Side-chain replacements in a minibinder against a bacterial response regulator receiver domain

The target was a bacterial protein containing a response regulator receiver domain, a fold familiar from two-component signalling. The site comprised a largely nonpolar helical surface and its neighbouring loops, with acidic residues along one side and basic residues along the other.

Target sequence: MASVLVVDDEFGITEVLDALLTDAGHHVRRAINGRQALELVHEQRPDLILLDMMMPIMDGPTTLKAIRSDPQSASTPVILMSSLPPDKVVKMVDQAFESILTKPFRAKDAIEAINTALTGSA

The starting design was a 64-residue minibinder that laid two helices across this site.

Starting sequence: SKRMREYIKRAGMTLLMLDDALEDFREAGKTKTAENLFNSMLIYIPMVPKRKAQIAREEAAANQ

Predicted structure:
Amino acid sequence: MASVLVVDDEFGITEVLDALLTDAGHHVRRAINGRQALELVHEQRPDLILLDMMMPIMDGPTTLKAIRSDPQSASTPVILMSSLPPDKVVKMVDQAFESILTKPFRAKDAIEAINTALTGSA
Amino acid sequence: SKRMREYIKRAGMTLLMLDDALEDFREAGKTKTAENLFNSMLIYIPMVPKRKAQIAREEAAANQ
Repeated sequence: MASVLVVDDEFGITEVLDALLTDAGHHVRRAINGRQALELVHEQRPDLILLDMMMPIMDGPTTLKAIRSDPQSASTPVILMSSLPPDKVVKMVDQAFESILTKPFRAKDAIEAINTALTGSA
Repeated sequence: SKRMREYIKRAGMTLLMLDDALEDFREAGKTKTAENLFNSMLIYIPMVPKRKAQIAREEAAANQ
């Protein structure tokens, strides 16, 4: 069991990810923007963050930078989510992340990325 | 409009991901999870026309 924070403003996407993660036996928290995500991280550090790139108020790149700047969360694995090709996504961020889930992604590809990120952090 | 078209594309992508996940859980025999996700889809579907109407109102106001 791991604690996973899902950060995405799209209800349908967060419902899919909640179902996948809960079925896998993980504890899920949800945020709809980067500001809310950072509040939840400060309350309790997650074991993994799934982070959408395009969100209102505080977007993915800004949120990742903030996560990496805080020593309490600087090493937390992050999977990025975006409808853009991976080679464009990598140009949008300067900080480390585990992988990119390109929307639309298959449920099995999401679970594989999540499992890899959780085992790689050990 | 461009904004409306982008939203429709996003909503379609989200519905595809919901449907794909639902099928995967059904094929895996995870009937409770599949039922929960189907209920999530039923909640999501009516959000689409509400958001389309909101975008239309915002574009009409911006053209005033």

All structures were models, and each effect on binding was assessed by computation rather than measured. Every variant was built on the best design so far and compared with it.

The first variant, D20Y, replaced an aspartate in the binder's first helix that rested against target Arg106. It came out behind in the prediction and was set aside. Tyr20 touched target Pro104 as well as Arg106, and contacts shifted elsewhere, with binder Glu23 pairing with Arg106 and binder Ile43 leaving target Phe11. The extra surface of the ring probably did not make up for losing a negative charge beside the arginine.

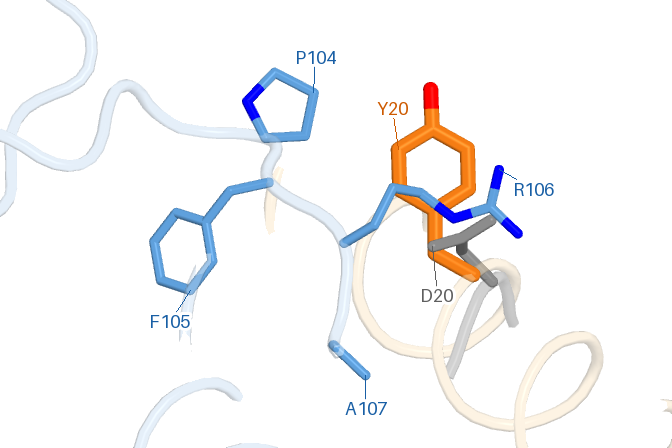
D20Y beside target Pro104, Phe105, Arg106 and Ala107, with the old side chain in gray, the new one in orange and target residues in blue. In every panel, a dashed line is a polar contact in that particular model; the text follows the consensus of the predictions, so the two can differ.

M17F/T33N altered both helices. Binder Met17 lay among target Ile13, Lys103, Pro104 and Phe105, while Thr33 hydrogen-bonded to target Asp23. The pair was expected to reduce affinity greatly, and no reliable bound arrangement was obtained. A rigid ring may fit poorly where a flexible methionine had settled, but the two replacements could not be judged separately.

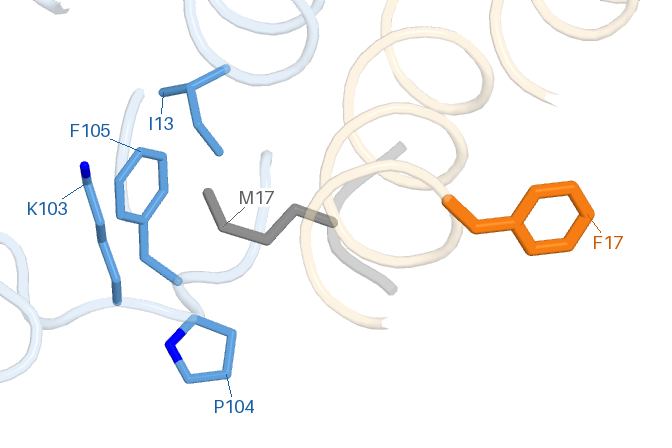
M17F, with the variant laid onto the earlier design's pose, among target Ile13, Lys103, Pro104 and Phe105.

D20G removed the binder side chain that leaned on target Arg106. This variant came out behind the starting design in the prediction. Gly20 only grazed the arginine, and binder Thr14 lost target Ile13, although binder Asp24 gained a hydrogen bond to the backbone of target Ala107. As with tyrosine, the missing carboxylate was a plausible cause, and glycine also tends to destabilize helices.

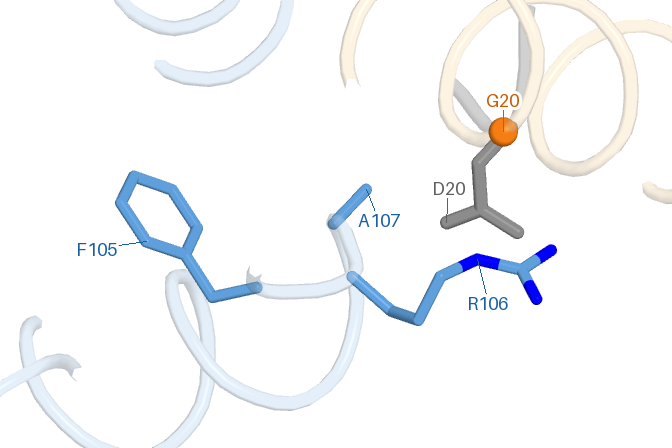
D20G near target Phe105, Arg106 and Ala107.

In K30R/I43G, the replaced residues were a loop lysine that formed a salt bridge with target Asp23 and a second-helix isoleucine that touched target Phe11. The variant fell far behind in the prediction and could not be placed on the target with confidence. Arginine preserves the charge, whereas glycine gives up both nonpolar surface and helical stability, so I43G seemed the likelier cause, though it was not tested alone.

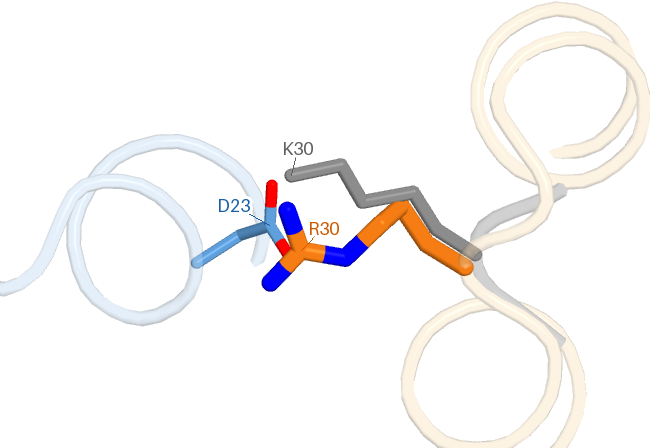
K30R beside target Asp23.

M47H changed another binder residue that lay against target Phe11. It was expected to reduce affinity. His47 made no lasting contact with the target, and binder Ala21 drew away from target Val16. The shorter, more polar histidine was presumably less able than methionine to cover the phenyl ring.

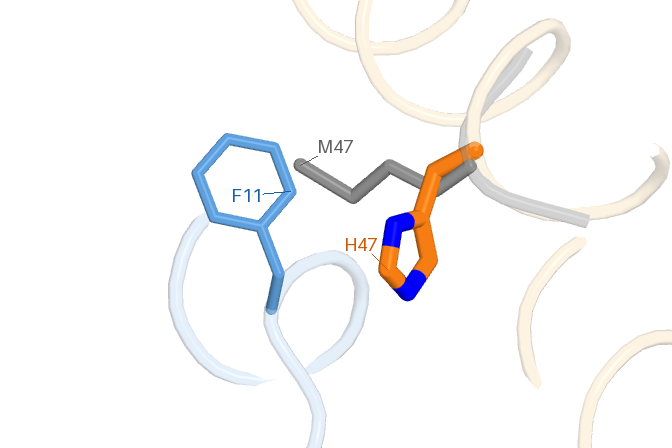
M47H near target Phe11.

F25Y added a hydroxyl to the binder ring that sat on target Ala19, Leu20 and Asp23. The prediction put it far behind the starting design, and no dependable model of the complex emerged. One possibility was that the hydroxyl had too little room, or would have been buried without a hydrogen-bonding partner.

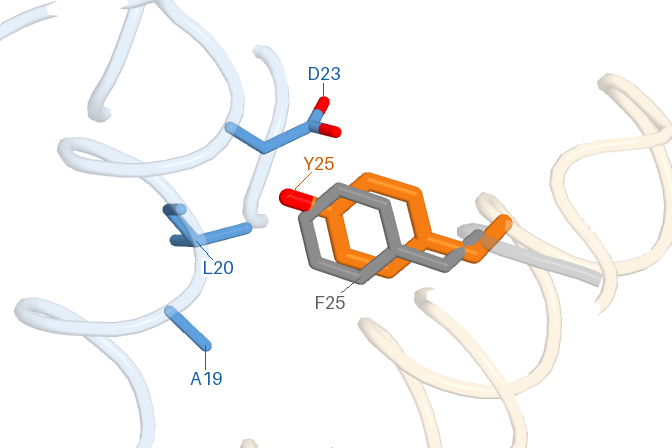
F25Y beside target Ala19, Leu20 and Asp23.

M13D replaced a first-helix methionine that touched target Ser83, Lys103 and Pro104. It came out ahead in the prediction and became the best design so far. Asp13 retained only the contact with Pro104, and binder Ala21 lost target Val16, so the contacts did not explain the gain. A negative charge near target Lys103 may have helped, although no salt bridge was seen.

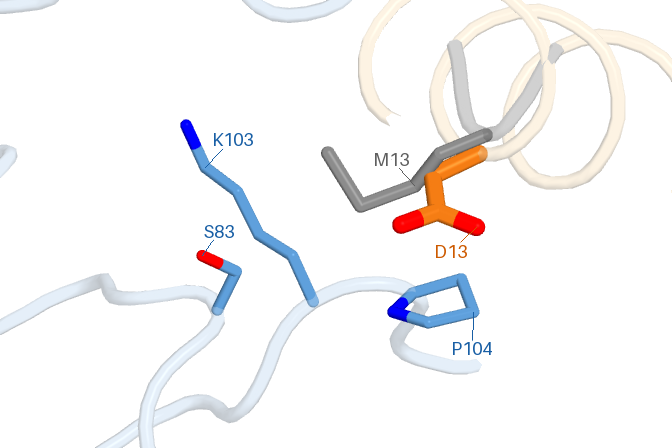
M13D near target Ser83, Lys103 and Pro104.

D24F was made on this new background. Binder Asp24 had paired with target Arg106 in the starting design, but now only brushed target Ala107 and Lys108. The replacement was expected to enhance affinity and was carried forward with M13D. Phe24 settled against target Leu20, Ala107 and Ile111, while binder Leu18 and Ala21 gained contact with target Gly12 and Val16, respectively. The ring probably covered a hydrophobic patch that a short, charged side chain could not use.

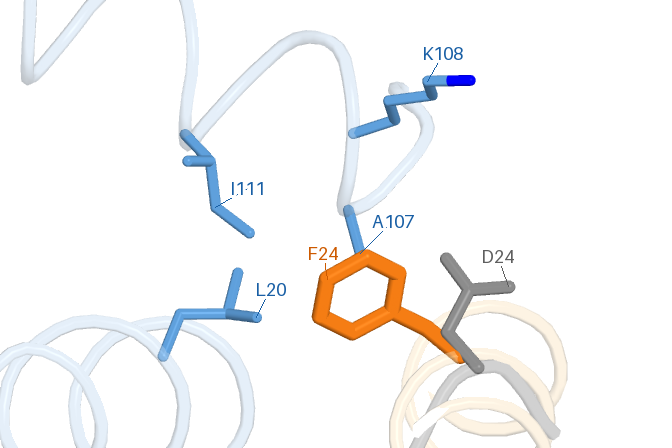
D24F among target Leu20, Ala107, Lys108 and Ile111.

L18H/K30H placed histidines at binder Leu18, which lay over target Gly12 and Val16, and at Lys30, the salt-bridge partner of target Asp23. It came out far behind the M13D/D24F design in the prediction, and its position on the target was uncertain. Added polarity over a nonpolar surface and the loss of a dependable positive charge could each have contributed.

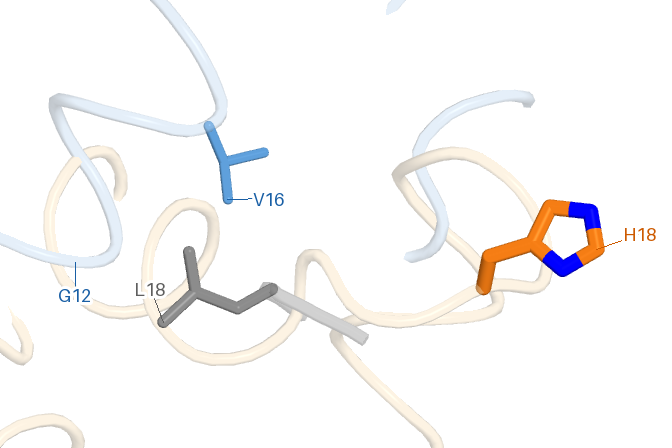
L18H, with the variant laid onto the earlier design's pose, beside target Gly12 and Val16.

D13E/M47W lengthened the binder aspartate next to target Pro104 and enlarged the residue resting on target Phe11. Together they were expected to reduce affinity sharply. Glu13 kept Pro104 and added a hydrogen bond to target Ser83, but Trp47 found no stable contact, and binder Tyr44 also lost Phe11. Uncovering that ring was a plausible cause, in keeping with M47H, though a cost from the glutamate could not be excluded.

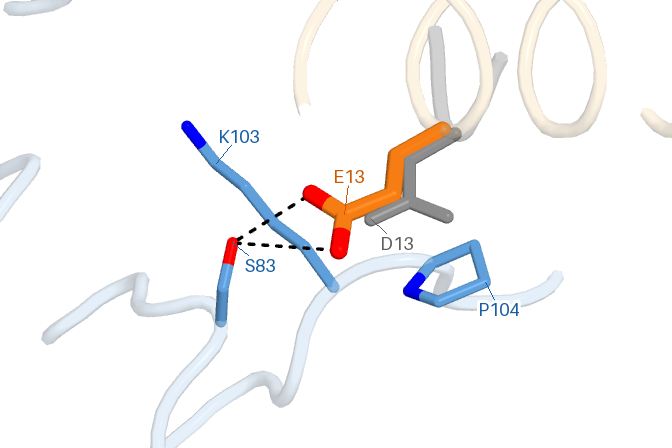
D13E near target Ser83, Lys103 and Pro104.

L18Y/Y44H replaced the leucine over target Gly12 and Val16, along with a tyrosine that hydrogen-bonded to target Glu10 and lay against Glu10, Phe11 and Gly12. This pair finished far behind in the prediction. Tyr18 preserved the leucine's contacts, whereas His44 kept only Phe11. Binder Ala21, Ser40 and Ile43 also lost their packing against target Val16, Glu15 and Phe11, respectively, which suggested a wider loosening of the interface.

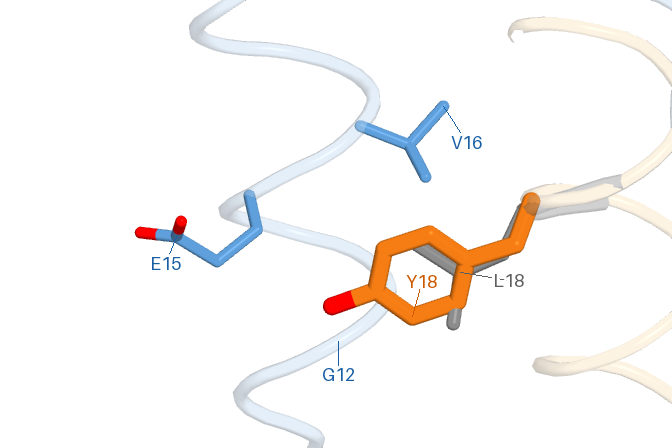
L18Y beside target Gly12, Glu15 and Val16.

M17Y changed only the binder methionine lodged among target Ile13, Lys103, Pro104 and Phe105. It was expected to reduce affinity by a large margin. Tyr17 lost Lys103, binder Asp13 left Pro104, and binder Thr14 left target Glu10 and Ile13, although the second helix gained some contacts. The bulky ring appeared to displace its neighbours on the first helix, an interpretation that also fitted the earlier variant containing Phe17.

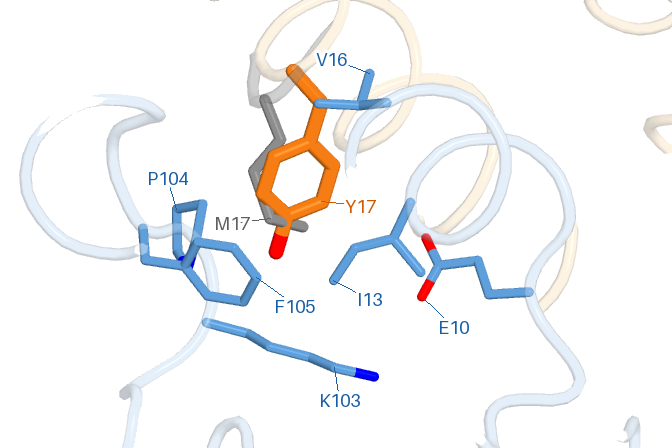
M17Y among target Glu10, Ile13, Val16, Lys103, Pro104 and Phe105.

L22I exchanged a first-helix leucine that had no persistent target contact for its isomer. The variant came out about level in the prediction and was not retained. Ile22 likewise stayed clear of the target, and the only added contact was between binder Leu37 and target Ala19. A conservative replacement outside the interface probably had little to disturb.

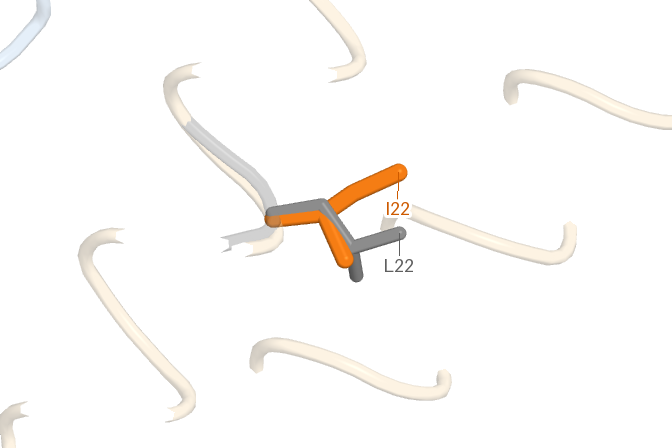
L22I, with no target residue close enough to be drawn.

D13Y/D20Q replaced two binder aspartates. Asp13 touched target Pro104, while Asp20, in the best design so far, lay against target Arg106, formed a salt bridge with it and hydrogen-bonded to the backbone of target Ala107. The variant came out behind in the prediction. Tyr13 reached target Ser83 as well as Pro104, and Gln20 touched Arg106 and Ala107 and kept the hydrogen bond, but the salt bridge was gone. This agreed with the other losses of charge at position 20, although the tyrosine may have shared the cost.

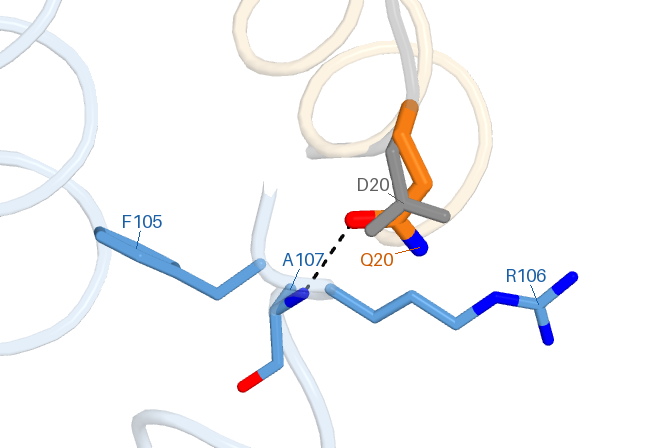
D20Q near target Phe105, Arg106 and Ala107.

L18Y was then made alone, again replacing the leucine over target Gly12 and Val16. It was expected to leave affinity essentially unchanged, and the leucine was kept. Tyr18 touched the same residues, while binder Ala21 lost Val16. Because tyrosine was tolerated here on the same background, the large predicted loss with L18Y/Y44H most likely arose from Y44H, alone or in combination.

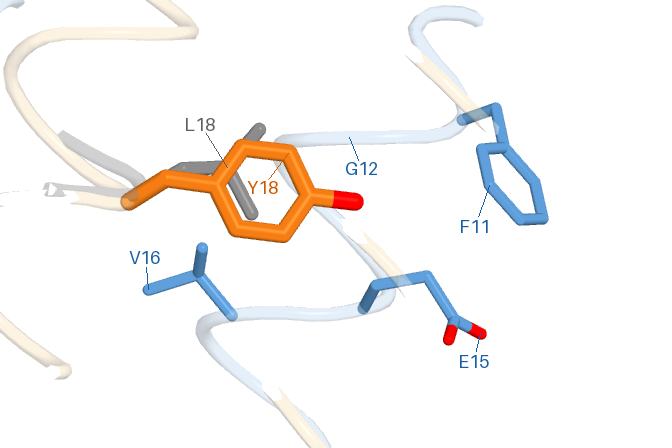
L18Y near target Phe11, Gly12, Glu15 and Val16.

R10L/M41K replaced an arginine that formed salt bridges with target Asp9 and Glu10, and a second-helix methionine with no consistent target contact. The pair was expected to enhance affinity, and both replacements were kept. Leu10 still touched Glu10 but could form no salt bridge, and Lys41 did not steadily engage the target. Binder Thr14, Leu16 and Leu18 lost contact with target Glu10, Pro104 and Gly12, respectively. The contacts did not account for the improvement, and neither replacement could be credited individually.

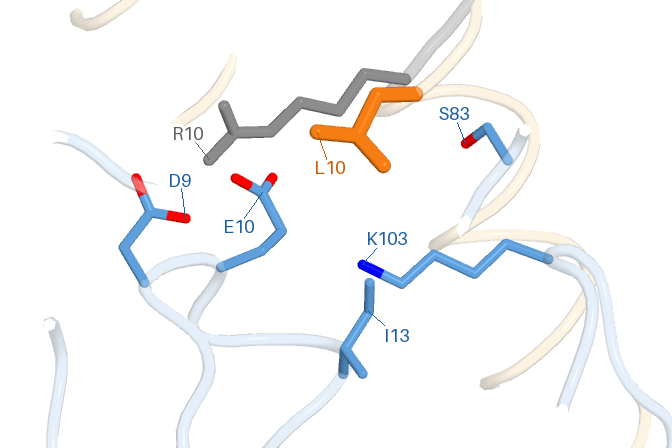
R10L near target Asp9, Glu10, Ile13, Ser83 and Lys103.

The best design overall thus carried R10L/M13D/D24F/M41K, and it came out far ahead of the starting design in the prediction.

Final sequence: SKRMREYIKLAGDTLLMLDDALEFFREAGKTKTAENLFNSKLIYIPMVPKRKAQIAREEAAANQ

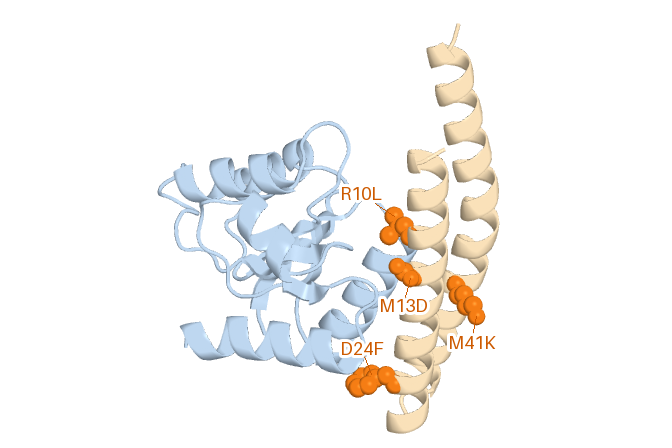
The final complex, with the target in pale blue, the binder in pale orange and the side chains that differ from the start as orange spheres.

Taken together, the predictions favored a binder with a closely fitted hydrophobic face on its first helix. This meant a flexible methionine at position 17 between target Ile13 and the loop from Lys103 to Phe105, a phenylalanine at 24 over target Leu20, Ala107 and Ile111, and another at 25 against target Ala19 and Leu20. Position 18 accepted leucine or tyrosine over target Val16. On the second helix, the favored arrangement gathered Ile43, Tyr44 and Met47 around target Phe11, with the tyrosine hydrogen-bonded to target Glu10.

Around this core, the predictions favored aspartate at binder position 20, beside target Arg106, and at 13, beside target Pro104. Binder Lys30 remained paired with target Asp23, and Leu10 with Lys41 was preferred to the original combination, but these positions were examined only in double replacements. The changes to avoid, by the same predictions, were aromatic rings at 17, a hydroxyl on the ring at 25, loss of the negative charge at 20, and second-helix replacements that withdrew contact from target Glu10 and Phe11.